A protein surface made mostly of loops poses a mixed chemical problem: exposed backbone groups, charged side chains and greasy patches lie side by side, and a binder must make up for the water it displaces from the polar ones. The target here, a bacterial MIP18 family-like domain-containing protein, presents such a surface.

Target sequence: MTDTAAKGPERSGGPSPEEVRKALRQVRDPEINLNIIDLGLVYDIEVNEGNVDIKMTLTSPGCPAGPEILSEAEQVVRGLEGVKQVNIDLVWEPYWTPERIDPKIRAFMGF

The starting binder, a 72-residue minibinder that meets it with two helices: SNAEIRRVLEVAEENFEFYDKVADRRARILRAENGEGSPETERRIEELRARFRGYGEVRREVMLAPARARAQ

Folding the sequences together gives this model.
Amino acid sequence: MTDTAAKGPERSGGPSPEEVRKALRQVRDPEINLNIIDLGLVYDIEVNEGNVDIKMTLTSPGCPAGPEILSEAEQVVRGLEGVKQVNIDLVWEPYWTPERIDPKIRAFMGF
Amino acid sequence: SNAEIRRVLEVAEENFEFYDKVADRRARILRAENGEGSPETERRIEELRARFRGYGEVRREVMLAPARARAQ
Repeated sequence: MTDTAAKGPERSGGPSPEEVRKALRQVRDPEINLNIIDLGLVYDIEVNEGNVDIKMTLTSPGCPAGPEILSEAEQVVRGLEGVKQVNIDLVWEPYWTPERIDPKIRAFMGF
Repeated sequence: SNAEIRRVLEVAEENFEFYDKVADRRARILRAENGEGSPETERRIEELRARFRGYGEVRREVMLAPARARAQ
């Protein structure tokens, strides 16, 4: 038995999905001025041995901020301890609707 | 199918309504910061509204193309 393996990779599972979700709250849609979690843009987060798979969308493919949002999402997640790979799957199904916005935020905005 | 096309149009309408409300909120902020009636402020608001309308239009077009193909 070697002690060297036990010390370095104790975080071999990577971050929790909730830690990933918390990091993604740093990422905002600059046209709407809300973070992508509150907007309901993140559909799924899976973490397996430091491999993070995110399924998410945008409010419109016509928004020129899309590439920057996706890049920032990757960057904040890659910065978490134990992350080895980040894959963001941009999807258009199921369709995003304003009902996906956090209920408190929707109420504040008058939706 | 025709039902799918109708669903797409419904979702698109919800998206347009959302963008209208975001634009309204931003317009109120711009007027408060820069003064109502300023020609520059009103021009910026027109550009903002046109931009958000465009986002909704592109989304509708992108959603309709596959729905129409599947209805053939």

Every structure and outcome below reflects a computed view of the interface, not a laboratory measurement. Each trial mutates the template, meaning the best design so far. Residues belong to the binder unless identified as the target's.

## Trial 1: F18R, Y55L

Together, F18R and Y55L greatly weaken predicted affinity. In the template, F18 on helix 1 sits among target I32, W96, P98, I101 and F111, while Y55 on helix 2 hydrogen-bonds to target E31 and lies along target G62, C63 and P64. The variant cannot be placed reliably. Putting a charge in a hydrophobic pocket and removing the tyrosine ring could both be costly. Neither mutation is kept.

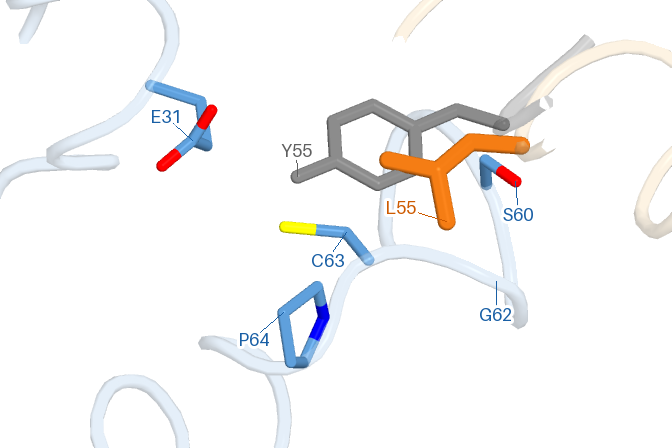
Y55L, laid onto the template's pose, with the old side chain gray, the new one orange, and target E31, S60 and G62 to P64 blue. These views use one predicted model apiece and draw its polar contacts as dashes; the text goes by what most predictions agree on, which may be fewer bonds.

## Trial 2: E14K, E46A, G56A, P66R

I'd call E14K, E46A, G56A and P66R a predicted winner for binding. On helix 1, E14 sits near the like charge of target E99, whereas K14 forms a salt bridge with it. On helix 2, R66 grazes target W92, and R70 gains a salt bridge to target E93. The alanines make no steady contact, though replacing glycine and proline may stabilize the helix. Credit cannot be divided, and all four mutations enter the template.

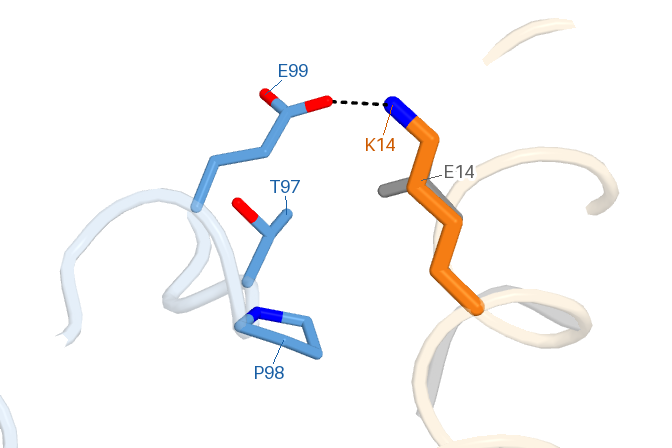
E14K beside target T97, P98 and E99.

## Trial 3: F52L, V58A

With F52L and V58A, the binder is expected to underperform the template. On helix 2, L52 still rests against target E31, but A58 only skims target P61 and G62, where valine packs. The shorter side chain probably leaves this loop poorly covered, although F52L may contribute. The template stands.

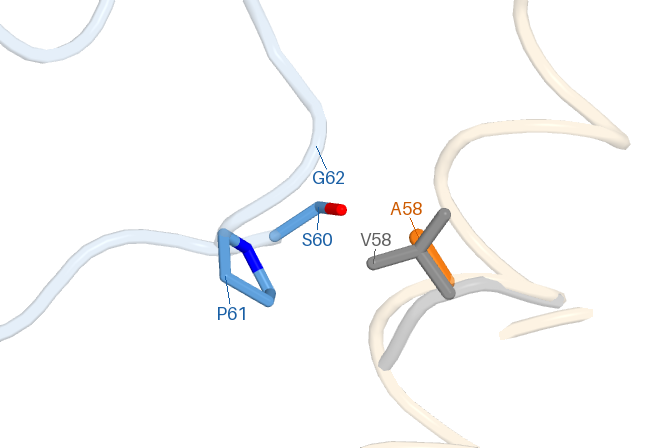
V58A beside target S60, P61 and G62.

## Trial 4: F18W, F52H

The pair F18W and F52H sharply lowers predicted affinity. W18 keeps the pocket contacts and adds target T59, while H52 hydrogen-bonds to target E31 instead of packing against it. Meanwhile, R26 loses its salt bridge to target E31, and Y19 leaves target S60. New contacts need not mean a better fit: the larger ring may shift its neighbors. Both mutations are dropped.

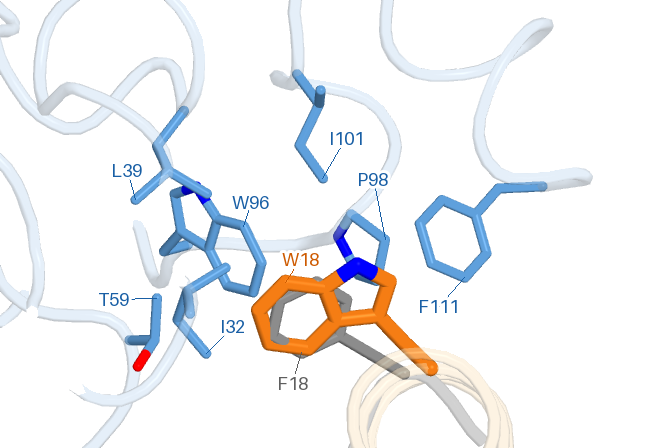
F18W among target I32, T59, W96, P98, I101 and F111.

## Trial 5: K14H, K21I, R26M, R66K

I'd call K14H, K21I, R26M and R66K a heavy loser in predicted binding. No dependable pose emerges, so only the old contacts offer clues. K14 and R26 pair with target E99 and E31, K21 leans on target F111, and R66 brushes target W92. Removing several positive charges opposite an acidic target may be the trouble. The template is unchanged.

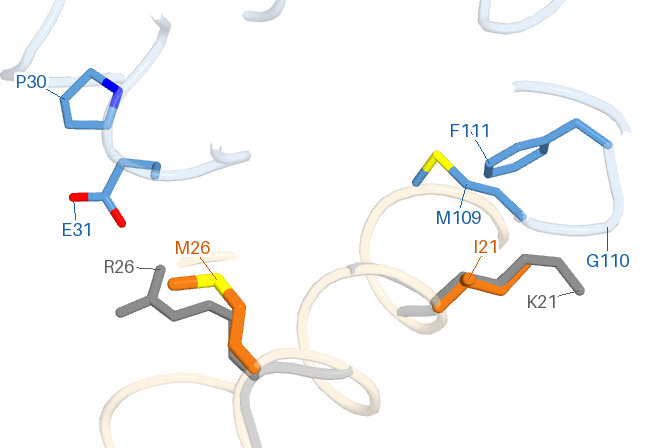
R26M and K21I, laid onto the template's pose, near target E31, M109, G110 and F111.

## Trial 6: R59F

With R59F alone, the binder is predicted to outbind the template. On helix 2, arginine hydrogen-bonds to the backbone of target T59 and W96. Phenylalanine gives up those bonds but still packs against target S60 and P61, and N15 picks up the bond to target T59. K14 and Y19 also gain packing. A plausible reading is that a nonpolar ring is cheaper to bury here than a charge. F59 carries forward.

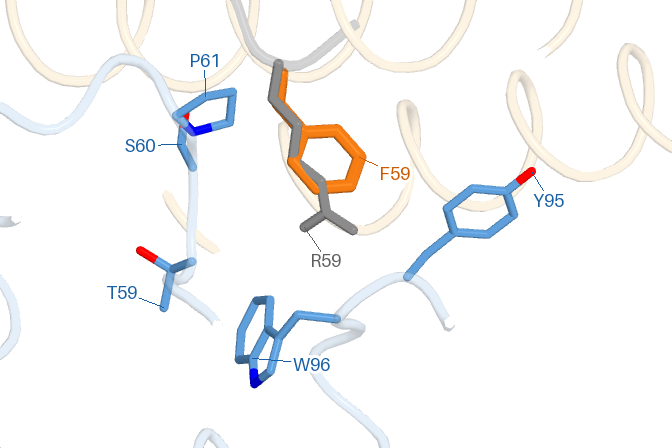
R59F with target T59, S60, P61, Y95 and W96.

## Trial 7: N15H, R44K

Adding N15H and R44K improves predicted affinity. On helix 1, H15 keeps asparagine's bond to the backbone of target T59, bonds to the backbone of target W96 too, and packs against that residue. Nearby, F59 trades target S60 for target Y95. Position 44 has no steady contact before or after, so histidine is the likelier cause, though it is not tested alone. Both join the template.

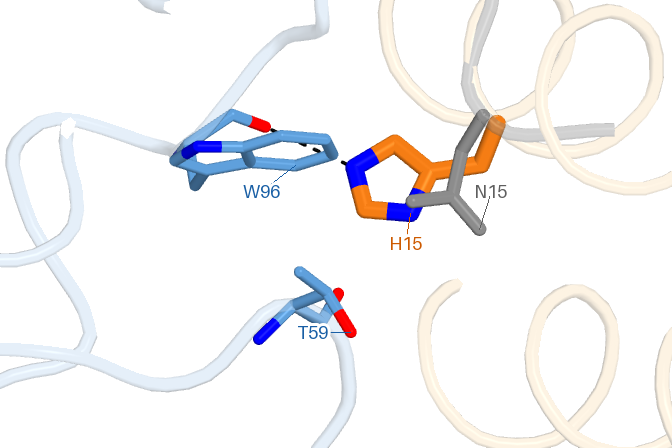
N15H beside target T59 and W96.

## Trial 8: F18N

I'd call F18N a loser by a wide margin in predicted binding. The variant has no trustworthy pose, and this time a single mutation is responsible. Small, polar asparagine presumably cannot fill the hydrophobic pocket between target I32, W96 and F111. F18 stays.

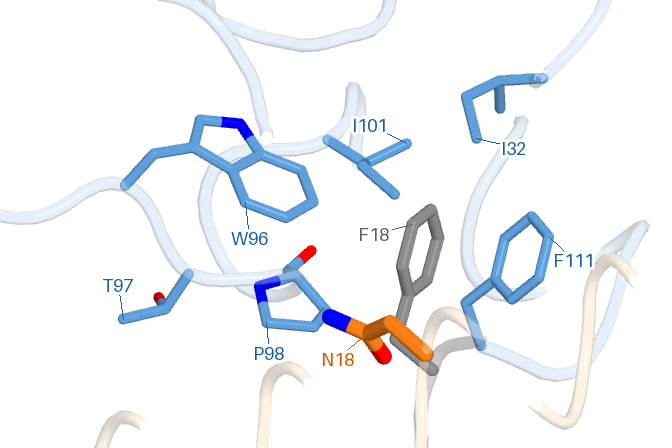
F18N, laid onto the template's pose, among target I32, W96, P98, I101 and F111.

## Trial 9: H15W, V58Q

Carrying H15W and V58Q, the binder is expected to fall far behind the template. Its placement is uncertain. Tryptophan may be too bulky to reproduce histidine's bonds to the target backbone, and glutamine puts a polar group where valine covers target P61 and G62. Neither is retained.

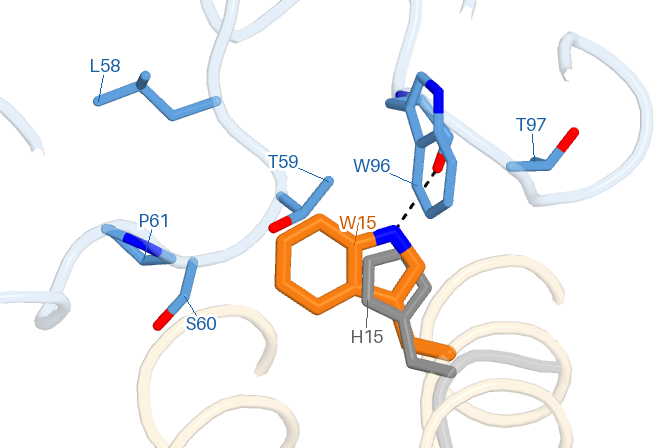
H15W near target T59, S60, P61 and W96.

## Trial 10: V11I, Y19H

Combining V11I and Y19H leaves predicted affinity about where it is. On helix 1, I11 covers target Y95 and T97 just as valine does. H19 loses tyrosine's hydrogen bond to target T59 and makes only glancing contact, which suggests that this bond is dispensable. The template remains.

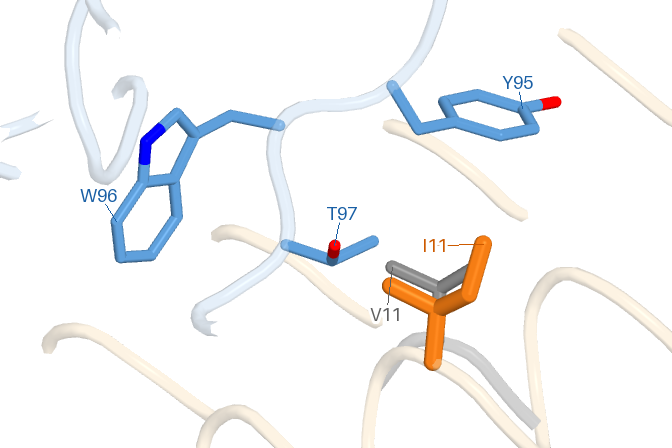
V11I beside target Y95, W96 and T97.

## Trial 11: K14I

I'd call K14I neutral for predicted binding. Isoleucine gives up the salt bridge to target E99 and packs against target P98 instead. Either the packing compensates, or avoiding the original charge repulsion matters more than forming the bridge. The template keeps K14.

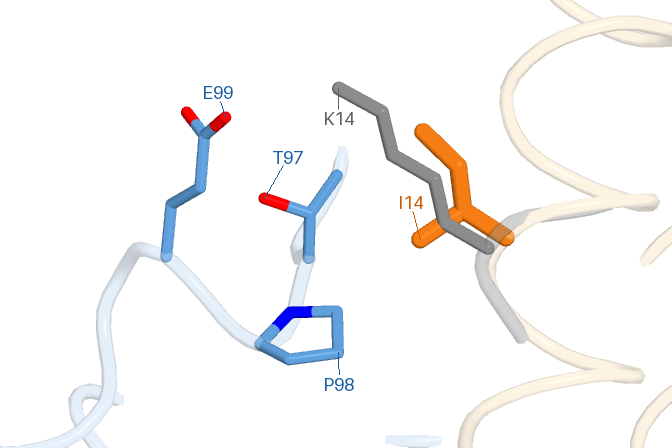
K14I beside target T97, P98 and E99.

## Trial 12: V22K

As long as V22K is included, the binder is predicted to trail the template. Valine on helix 1 touches target I32 and F111. Lysine keeps target I32 and bonds to its backbone, but loses target F111, while H15 and R26 lose their bonds to the backbone of target T59 and E31. A long, charged side chain seems to disturb more than it adds, and V22 stays.

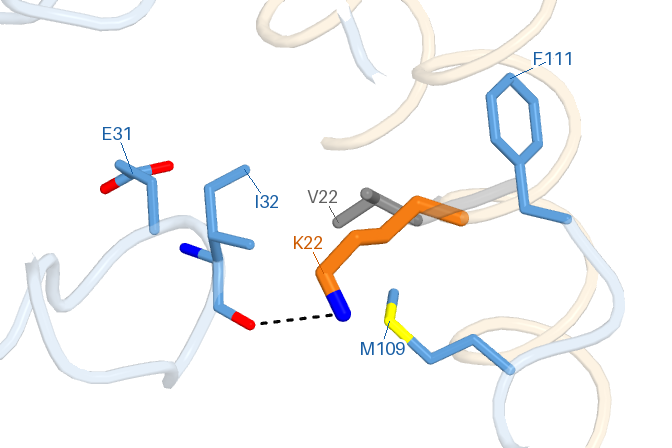
V22K with target E31, I32, M109 and F111.

## Trial 13: F18W, Y19G, V22Y, R25L

The set F18W, Y19G, V22Y and R25L weakens predicted affinity. W18 misses target W96, G19 makes no lasting contact, and Y22 exchanges target F111 for target M109 and a bond to the backbone of target I32. L25, like arginine, touches target M109. Larger rings may crowd the pocket, and glycine may loosen helix 1. None carries forward.

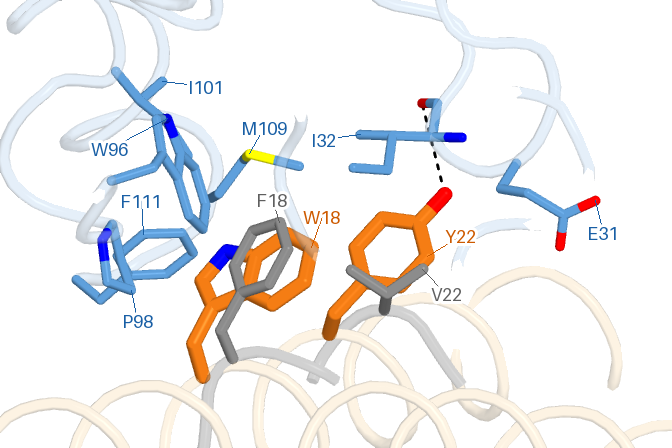
F18W and V22Y among target I32, W96, P98, I101, M109 and F111.

## Trial 14: Y19F, Y55E

I'd call Y19F with Y55E a severe loser in modelled binding. E55 keeps the backbone bond to target S60 but abandons target G62 and C63, and sets a negative charge beside target E31. F19 cannot hydrogen-bond to target T59, but trial 10 tolerates that loss, so suspicion falls mainly on Y55E. Both are discarded.

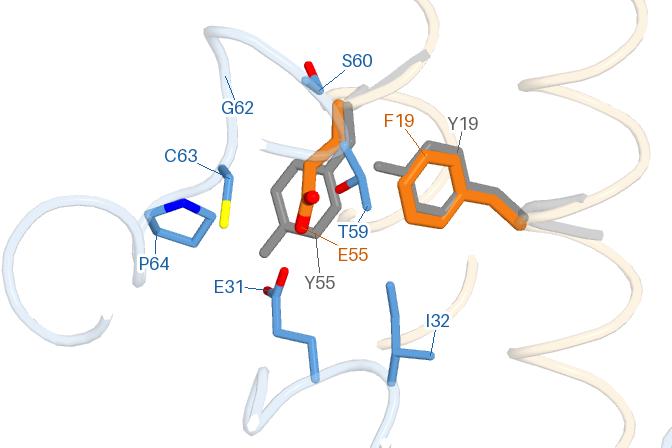
Y55E and Y19F with target E31, T59, S60 and G62 to P64.

## Trial 15: K14W, H15V, R25L, F59G

With K14W, H15V, R25L and F59G, the binder is expected to bind less well than the template. W14 spreads over target T97, P98 and E99, and L25 still meets target M109. However, V15 cannot make histidine's hydrogen bonds, and G59 has no ring to cover target P61 and Y95. Extra packing at the edge apparently fails to repay a hollowed center. The template holds.

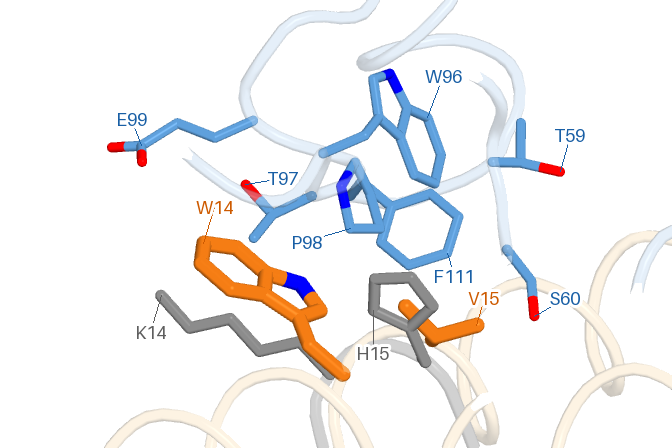
K14W and H15V with target T59, S60 and W96 to E99.

## Trial 16: R7W, F59Y, V62D, M63W

Taken together, R7W, F59Y, V62D and M63W reduce predicted affinity. W7 stays on target Y95, and W63 swaps target P61 for target E93. Y59 leaves target Y95 and bonds to the backbone of target W96 as H15 loses that bond, hinting at competition. D62 places a charge against nonpolar target P61, another possible cost. All four are set aside.

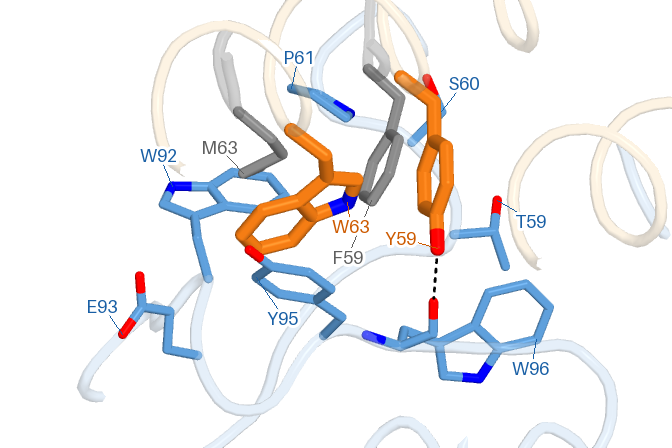
F59Y and M63W with target S60, P61, W92, E93, Y95 and W96.

## Trial 17: F59Q

I'd call F59Q a major loser for predicted binding. Glutamine still reaches target P61 but not target Y95, and R7, V8 and V11 lose that tyrosine too. The phenyl ring may therefore organize a cluster that gathers both helices around target Y95. F59 is retained.

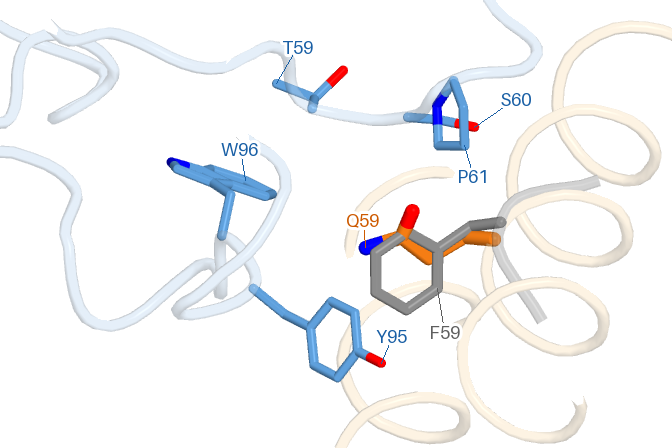
F59Q with target T59, S60, P61, Y95 and W96.

## What the target wants

The best design is the template from trial 7, predicted to bind far better than the start. It carries E14K, N15H, R44K, E46A, G56A, R59F and P66R.

Final sequence: SNAEIRRVLEVAEKHFEFYDKVADRRARILRAENGEGSPETERKIAELRARFRGYAEVFREVMLARARARAQ

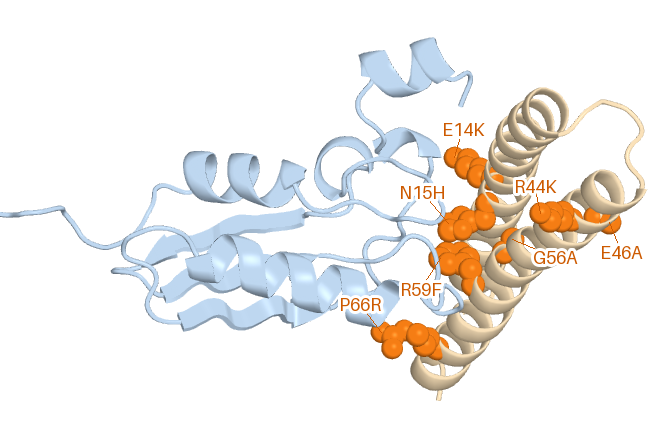
The final complex, with the target pale blue, the binder pale orange, and side chains that differ from the start as orange spheres.

The predictions favor phenylalanine at two positions, each supported by single mutations: F18 in the pocket lined by target I32, W96, P98, I101 and F111, and F59 against target P61 and Y95. A compact nonpolar residue such as valine appears to suit position 22. On the less direct evidence of combined mutations, they also favor histidine at 15 to hydrogen-bond with the target backbone, tyrosine at 55 and valine at 58 to cover the loop around target G62, and positive charges facing target E31 and E93.

Positions 11, 14 and 19 look more forgiving, with lysine and isoleucine doing about equally well at 14. The predictions argue against polar replacements for either phenylalanine and against lysine at 22. More tentatively, they discourage tryptophan at 15 or 18, and acidic side chains beside target E31 or E99.